# Mutating a minibinder against a DUF2795 domain

The target was a bacterial DUF2795 domain-containing protein.

Target sequence: MATVNPIQVQKFLSGMDYPASKEEIVTHAQSQGADDKVMQTLQQLPDESFQTPADVSQAIGRIE

Starting binder: SEREIKKKLVEVFRRLIDEGKRTGEFSSSFLKSLESIEYAISYVVNTDDDTSVDDVILVILNFMKSMSENEQRIVLRALRQVL

In silico complex, binder last:
Amino acid sequence: MATVNPIQVQKFLSGMDYPASKEEIVTHAQSQGADDKVMQTLQQLPDESFQTPADVSQAIGRIE
Amino acid sequence: SEREIKKKLVEVFRRLIDEGKRTGEFSSSFLKSLESIEYAISYVVNTDDDTSVDDVILVILNFMKSMSENEQRIVLRALRQVL
């Protein structure tokens, strides 16, 4: 399975206000123009509240 | 070269992480952020991805928004060692 570049993921999450839900993260990334691969990865995040960008990155690492 | 700058960034963040773990002086939140940054830059280096140094720096700045002012100064000092 191809992995996503974590720098690109975080680039599309620039400007997020934390804490943020999965839904808010997905919505924000979509509004920033994230491609299908990044969006597919973010949609696999657990349905929880993320306190920092690091928490999001850590969760993505567990999916891949 | 940009690749060498990225490699130096990985090394600098690794040293910060090691120092924080050794001293116990960094919060768990700050360590998690440093580890996430190091992992992300290592990914770009190890996969020979064409992500620019500018994009790497912008992402680091985004991580810093969740840090205290003192933590931000620590990261900025580390960046000055490379840039």

Every structure and binding outcome here was computed, and none was measured.

## Around target Pro53 and Lys11

By the model's reckoning, the S36A, S66T variant bound more strongly than the start, and both mutations were kept. On binder helix 2, Ala36 lay against target Ala54 just as serine had. On helix 3, Ser66 had touched only target Thr52, whereas Thr66, with its extra methyl group, also reached target Tyr18 and Pro53. Binder Asn62 settled against target Ser14, and binder Lys65 hydrogen-bonded to the target's Met16 backbone.

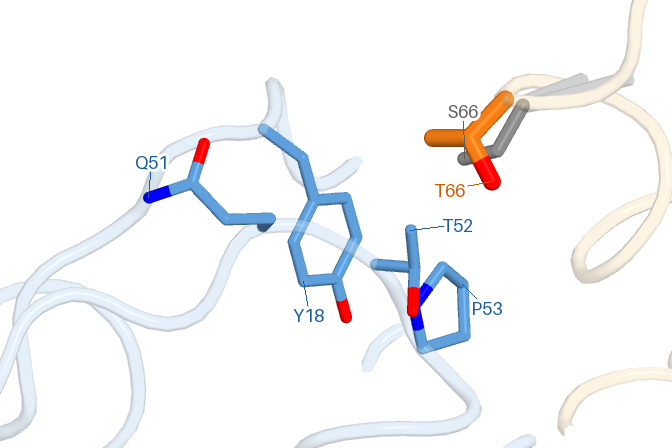
S66T beside target Tyr18, Thr52 and Pro53, with the old side chain gray, the new one orange and target residues blue. These views use one predicted model apiece and draw its polar contacts as dashes; the text counts only contacts that most of the models share.

For K32N with K65Y, the predicted verdict was unfavorable. Binder Asn32 lost the lysine's salt bridge to target Asp55 and only grazed target Ala54 and Gln58. Binder Tyr65 gave up the backbone hydrogen bond, and binder Asn62 left target Ser14. Either lysine's long, charged side chain may have mattered, and both stayed.

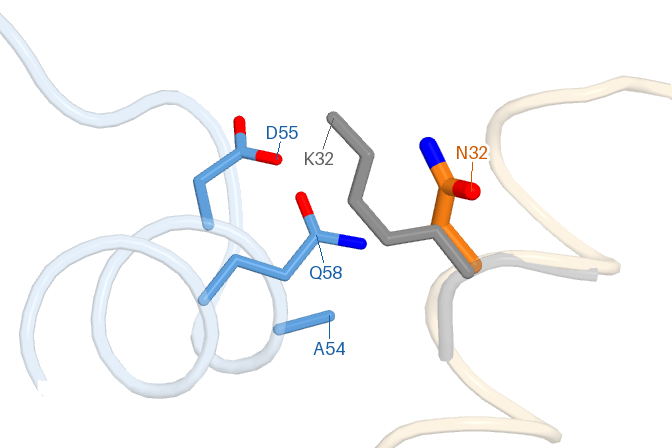
K32N near target Ala54, Asp55 and Gln58.

When D55T and N62S went into the binder, predicted affinity roughly held, and neither was adopted. Binder Thr55 still touched target Lys11 without the salt bridge, while binder Ser62 stayed against target Ser14. A new hydrogen bond from binder Thr51 to target Gln8 may have compensated.

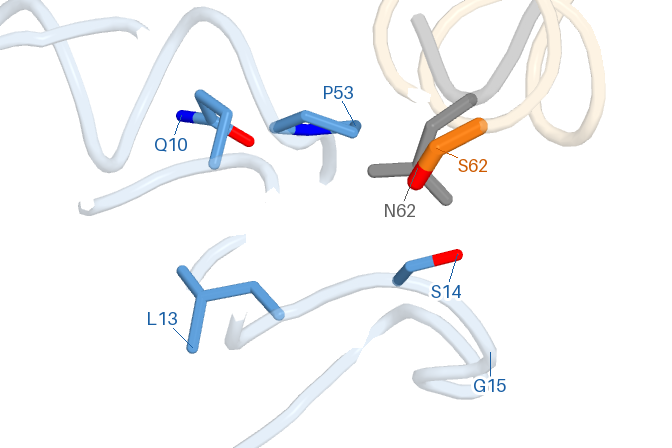
N62S near target Gln10, Leu13 and Ser14.

## Target Asn5, Pro6 and Ile7

I41L with T51S was predicted to disfavor complex formation and was dropped. Binder Ile41 had scarcely reached target Ile7, and leucine made no lasting contact. In the binder's loop, Ser51 kept the hydrogen bond to target Asn5 and added one to target Gln8, but lost target Ile7. Threonine's methyl group may have been worth more than the extra bond.

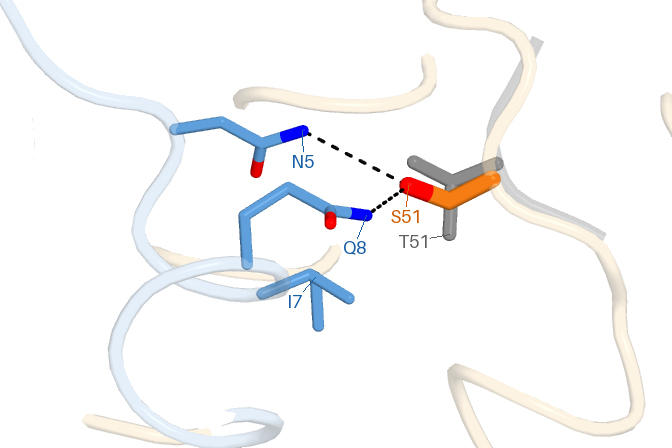
T51S beside target Asn5, Ile7 and Gln8.

With Y39V and D49Y in place, computed binding fell, so neither was kept. Binder Tyr39 had rested on target Pro6, and binder Asp49 had hydrogen-bonded to target Asn5. Neither replacement held on to the target, perhaps because valine was too short and tyrosine a poor substitute for a compact carboxylate.

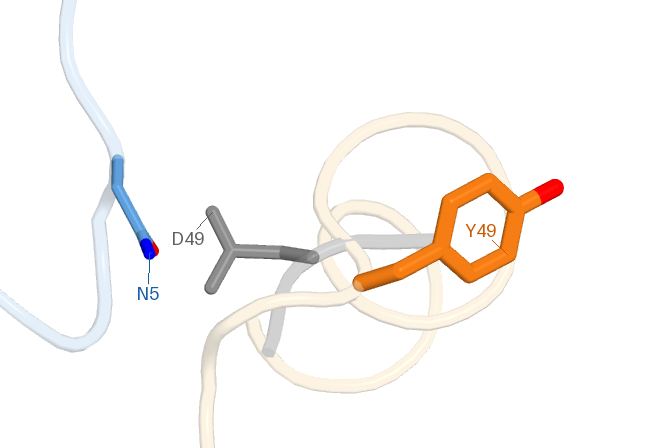
D49Y near target Asn5.

## Target Pro6, Gln10 and Ser57

The Y43W, F63Y variant was modelled as a stronger binder than the best design so far and replaced it. Binder Trp43 kept the contacts with target Asn5 and Pro6, added target Val4, and traded a hydrogen bond to target Thr3 for one to the target's Ala2 backbone. Binder Tyr63 retained phenylalanine's packing against target Gln10, Pro53 and Ala54, while its hydroxyl bonded to target Ser57. Binder Asn62 also gained a hydrogen bond to target Gln10. Either mutation could have driven the gain.

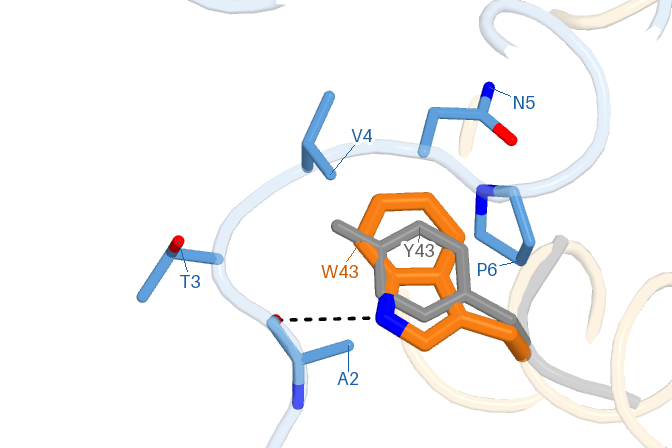
Y43W along target Ala2 through Pro6.

The computed verdict on N62K was strongly unfavorable, so asparagine stayed. Binder Lys62 looked well connected, hydrogen-bonding to target Gln10 and the backbones of target Gln10 and Leu13, and touching target Pro53. However, binder Val59, Lys65 and Thr66 lost their contacts with target Lys11, Met16 and Tyr18, respectively. Fitting in the long lysine apparently unseated its neighbors.

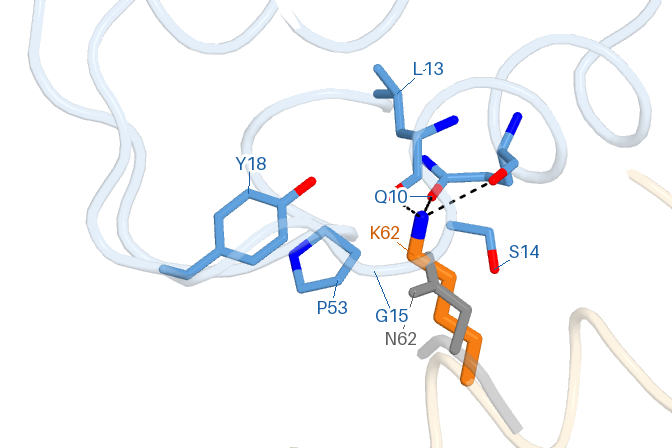
N62K among target Gln10, Leu13, Ser14 and Pro53.

Putting Y63Q and K65R into the binder lowered predicted affinity sharply, and both were discarded. Of the tyrosine's partners, binder Gln63 retained only target Pro53, while binder Thr66 lost target Tyr18 and Thr52. Binder Arg65 kept the backbone hydrogen bond and added a salt bridge to target Asp17, seemingly too little to offset the missing ring.

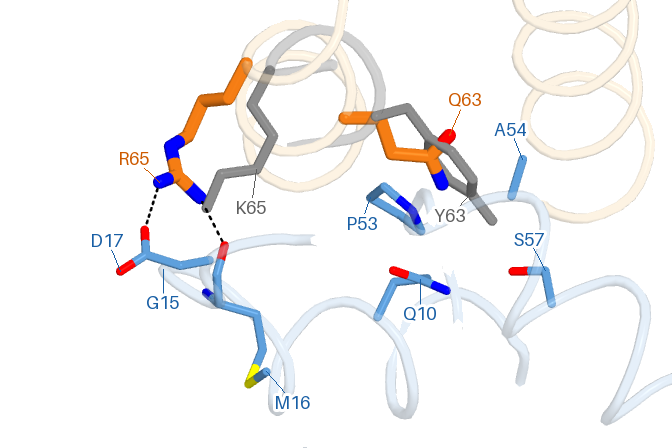
Y63Q and K65R near target Gln10, Met16, Asp17 and Pro53.

S29L with Y63L was expected to strongly disfavor complex formation and was also dropped. Binder Leu29 turned a glancing contact with target Thr52 into packing, but binder Leu63 lost target Ala54 and Ser57. Binder Asn62, Lys65 and Thr66 shed contacts too. This suggested that a hydrophobic side chain alone could not stand in for the broad ring.

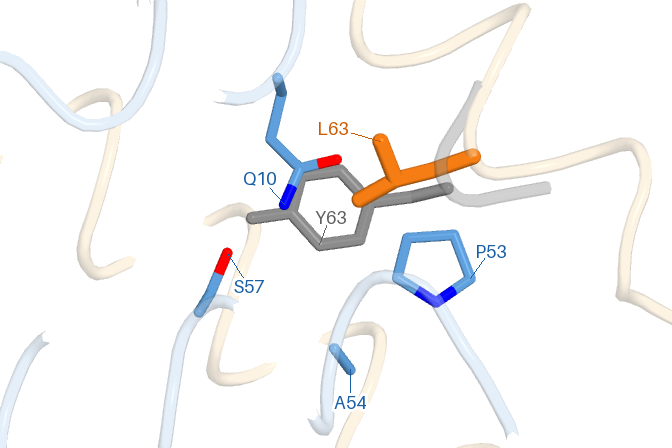
Y63L beside target Gln10, Pro53, Ala54 and Ser57.

With A36I and Y63F in place, modelled binding stayed about level, and the best design so far stood. Binder Phe63 kept the ring's packing but lost the hydrogen bond to target Ser57. Binder Ile36 reached beyond target Ala54 to target Ser57 and Gln58. Either the hydroxyl mattered little or the added packing made up for it.

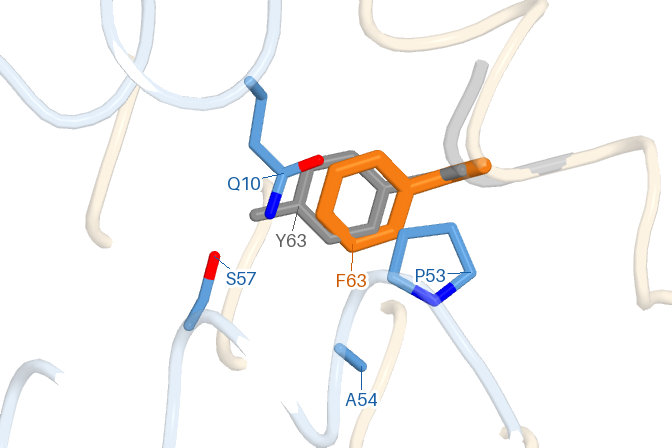
Y63F beside target Gln10, Pro53, Ala54 and Ser57.

The model rated the A36V, I41L variant about as good as the best design so far, and it was not adopted. Binder Val36 and Tyr63 gained packing against target Ser57, while binder Tyr39 slipped off target Pro6, possibly an even trade. Binder position 41 had no lasting contact with either side chain.

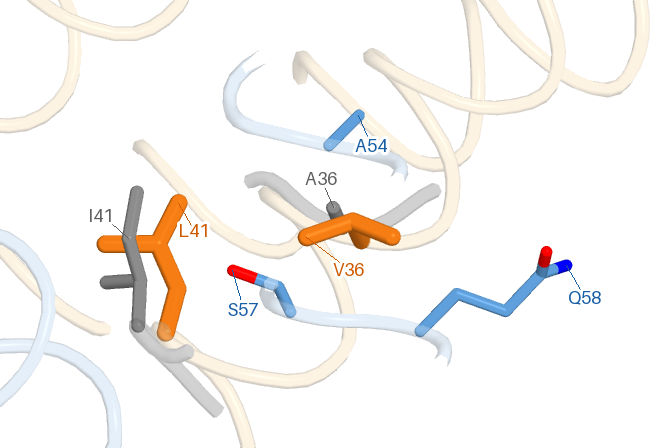
A36V and I41L, shown with target Ala54, Ser57 and Gln58.

## The target's N-terminal segment

For Y39F with D49E, the predicted verdict was neutral, and neither was kept. Binder Phe39 rested on target Pro6 as tyrosine had, suggesting that the hydroxyl was dispensable. Binder Glu49 lost the hydrogen bond and only brushed target Asn5, which hinted that the earlier Y39V, D49Y setback involved more than that bond.

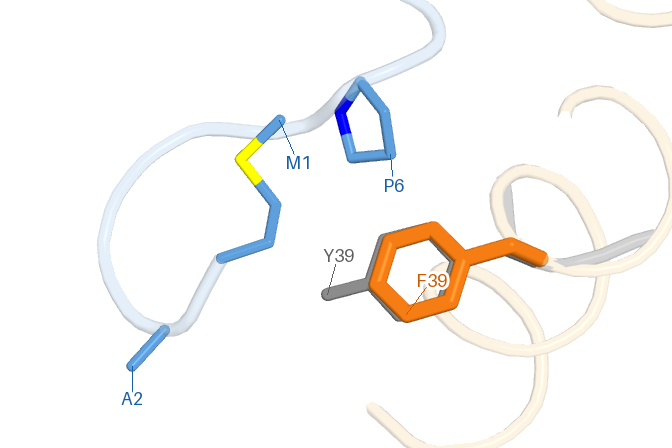
Y39F near target Met1, Ala2 and Pro6.

When W43M went in alone, predicted affinity fell steeply, so tryptophan stayed. Binder Met43 touched only target Pro6, losing target Val4, Asn5 and the Ala2 backbone bond. Methionine is hydrophobic, but has neither the indole's flat face nor its NH donor.

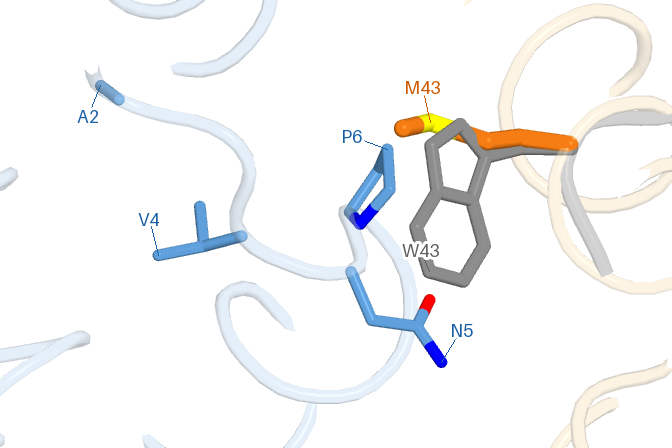
W43M beside target Ala2, Val4, Asn5 and Pro6.

## Target Gln51 to Ala54

A36S was predicted to favor complex formation, so the starting serine returned to the best design so far. Binder Ser36 touched target Ala54 as alanine had, while binder Asn62 switched its hydrogen bond from target Gln10 to the target's Gly15 backbone. These contacts did not clearly explain the gain. The result did point to S66T as the useful half of the first variant, although the surrounding sequence had since changed.

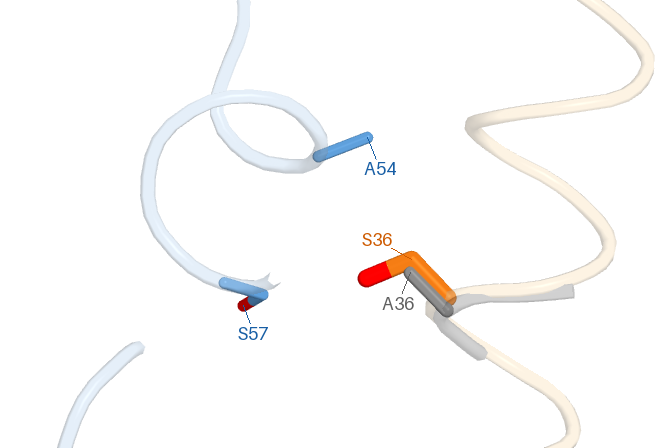
A36S near target Ala54 and Ser57.

With D49N and T66R in place, computed binding fell, and both were left behind. Binder Asn49 still hydrogen-bonded to target Asn5. Binder Arg66 kept threonine's partners and added a bond to the target's Gln51 backbone, but binder Lys65 lost its bond to target Met16. Crowding or repulsion between the adjacent positive side chains may have contributed, as may the charge lost from the loop.

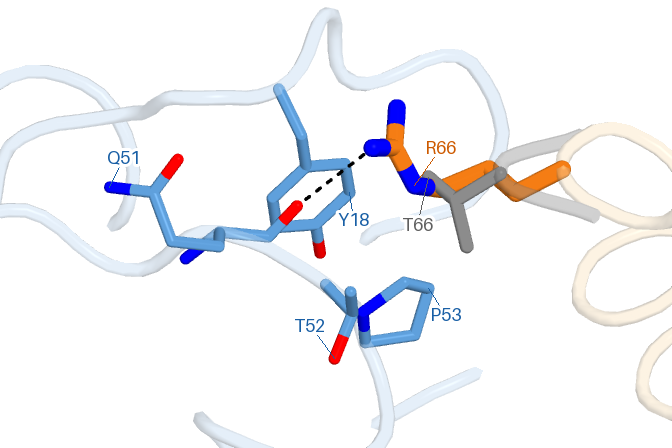
T66R beside target Tyr18, Gln51, Thr52 and Pro53.

## Target Ala2 to Lys11

By the model's estimate, the A40V, V59S variant bound far more weakly and was rejected. Binder Val40 kept alanine's contacts with target Pro6 and Ile7. Binder Ser59 retained target Ile7 but lost target Gln10 and Lys11. Binder Asp55 also parted from target Lys11, and binder Trp43 from target Val4. Lost hydrophobic packing was a plausible cause, though extra bulk at binder position 40 could not be excluded.

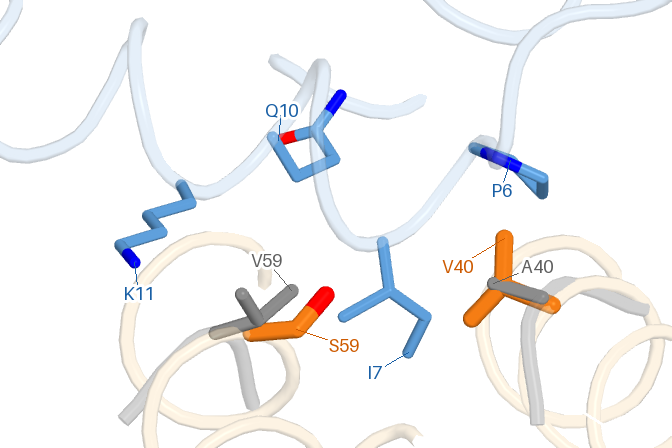
V59S and A40V beside target Pro6, Ile7, Gln10 and Lys11.

The computed verdict on D55E was neutral, and aspartate stayed. Binder Glu55 kept the salt bridge to target Lys11, exchanging its packing there for a hydrogen bond to target Gln8. Either length of acid seemed to fit.

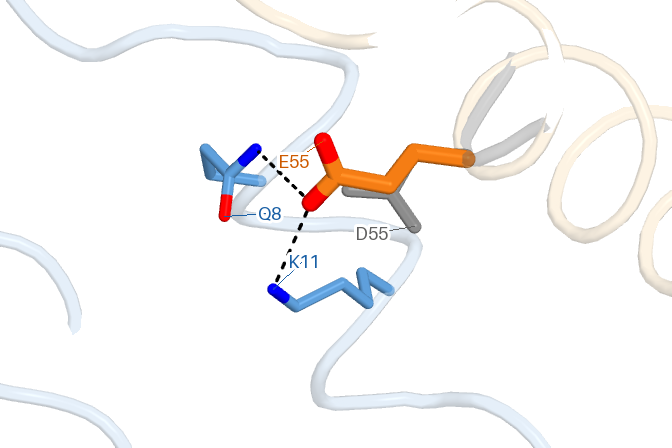
D55E near target Gln8 and Lys11.

Putting W43S into the binder cut predicted affinity heavily, and it was discarded. Like methionine, binder Ser43 held only target Pro6. New hydrogen bonds from binder Thr51 to target Gln8 and from binder Lys65 to the target's Gly15 backbone apparently could not replace the indole's contacts.

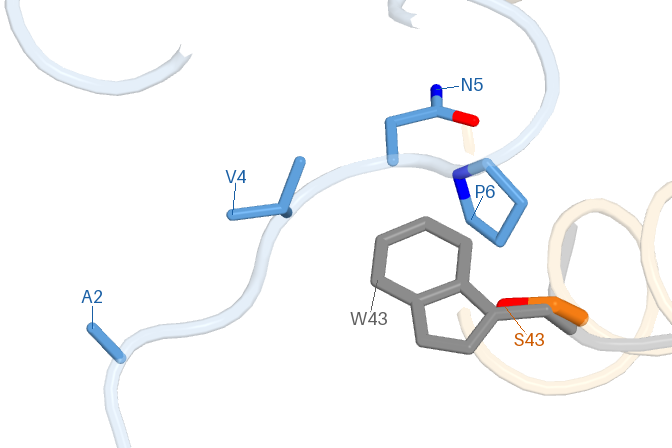
W43S beside target Ala2, Val4, Asn5 and Pro6.

## The whole interface

The best design overall carried Y43W, F63Y and S66T. It had a confidently modelled interface and was predicted to bind far better than the start.

Final binder: SEREIKKKLVEVFRRLIDEGKRTGEFSSSFLKSLESIEYAISWVVNTDDDTSVDDVILVILNYMKTMSENEQRIVLRALRQVL

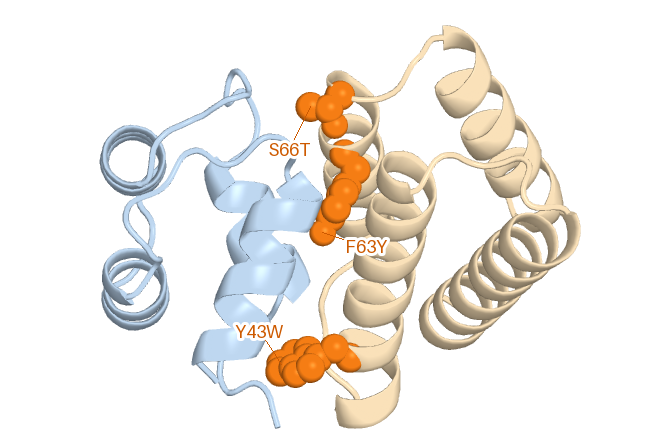
The final complex, with the target pale blue, the binder pale orange and the Y43W, F63Y and S66T side chains as orange spheres.

The predictions favored a binder with two aromatic anchors. Trp43, the best supported, covered the target's N-terminal segment, while tyrosine or perhaps phenylalanine at binder position 63 lay against target Gln10, Pro53 and Ala54. Paired mutations also suggested keeping compact packing from binder Ala40, Thr51 and Val59 around target Ile7, and a ring at binder position 39 against target Pro6.

Elsewhere on the binder, the predictions favored Ser36, Thr66 and the lysines at 32 and 65, which met target Asp55 and the target backbone, respectively. Binder position 55 was more forgiving.

On this evidence, the binder changes to avoid were removing either anchor's ring, putting lysine at 62 and, less certainly, serine at 59 or arginine at 66. A new hydrogen bond or salt bridge seldom improved predicted binding when existing contacts were lost along the way.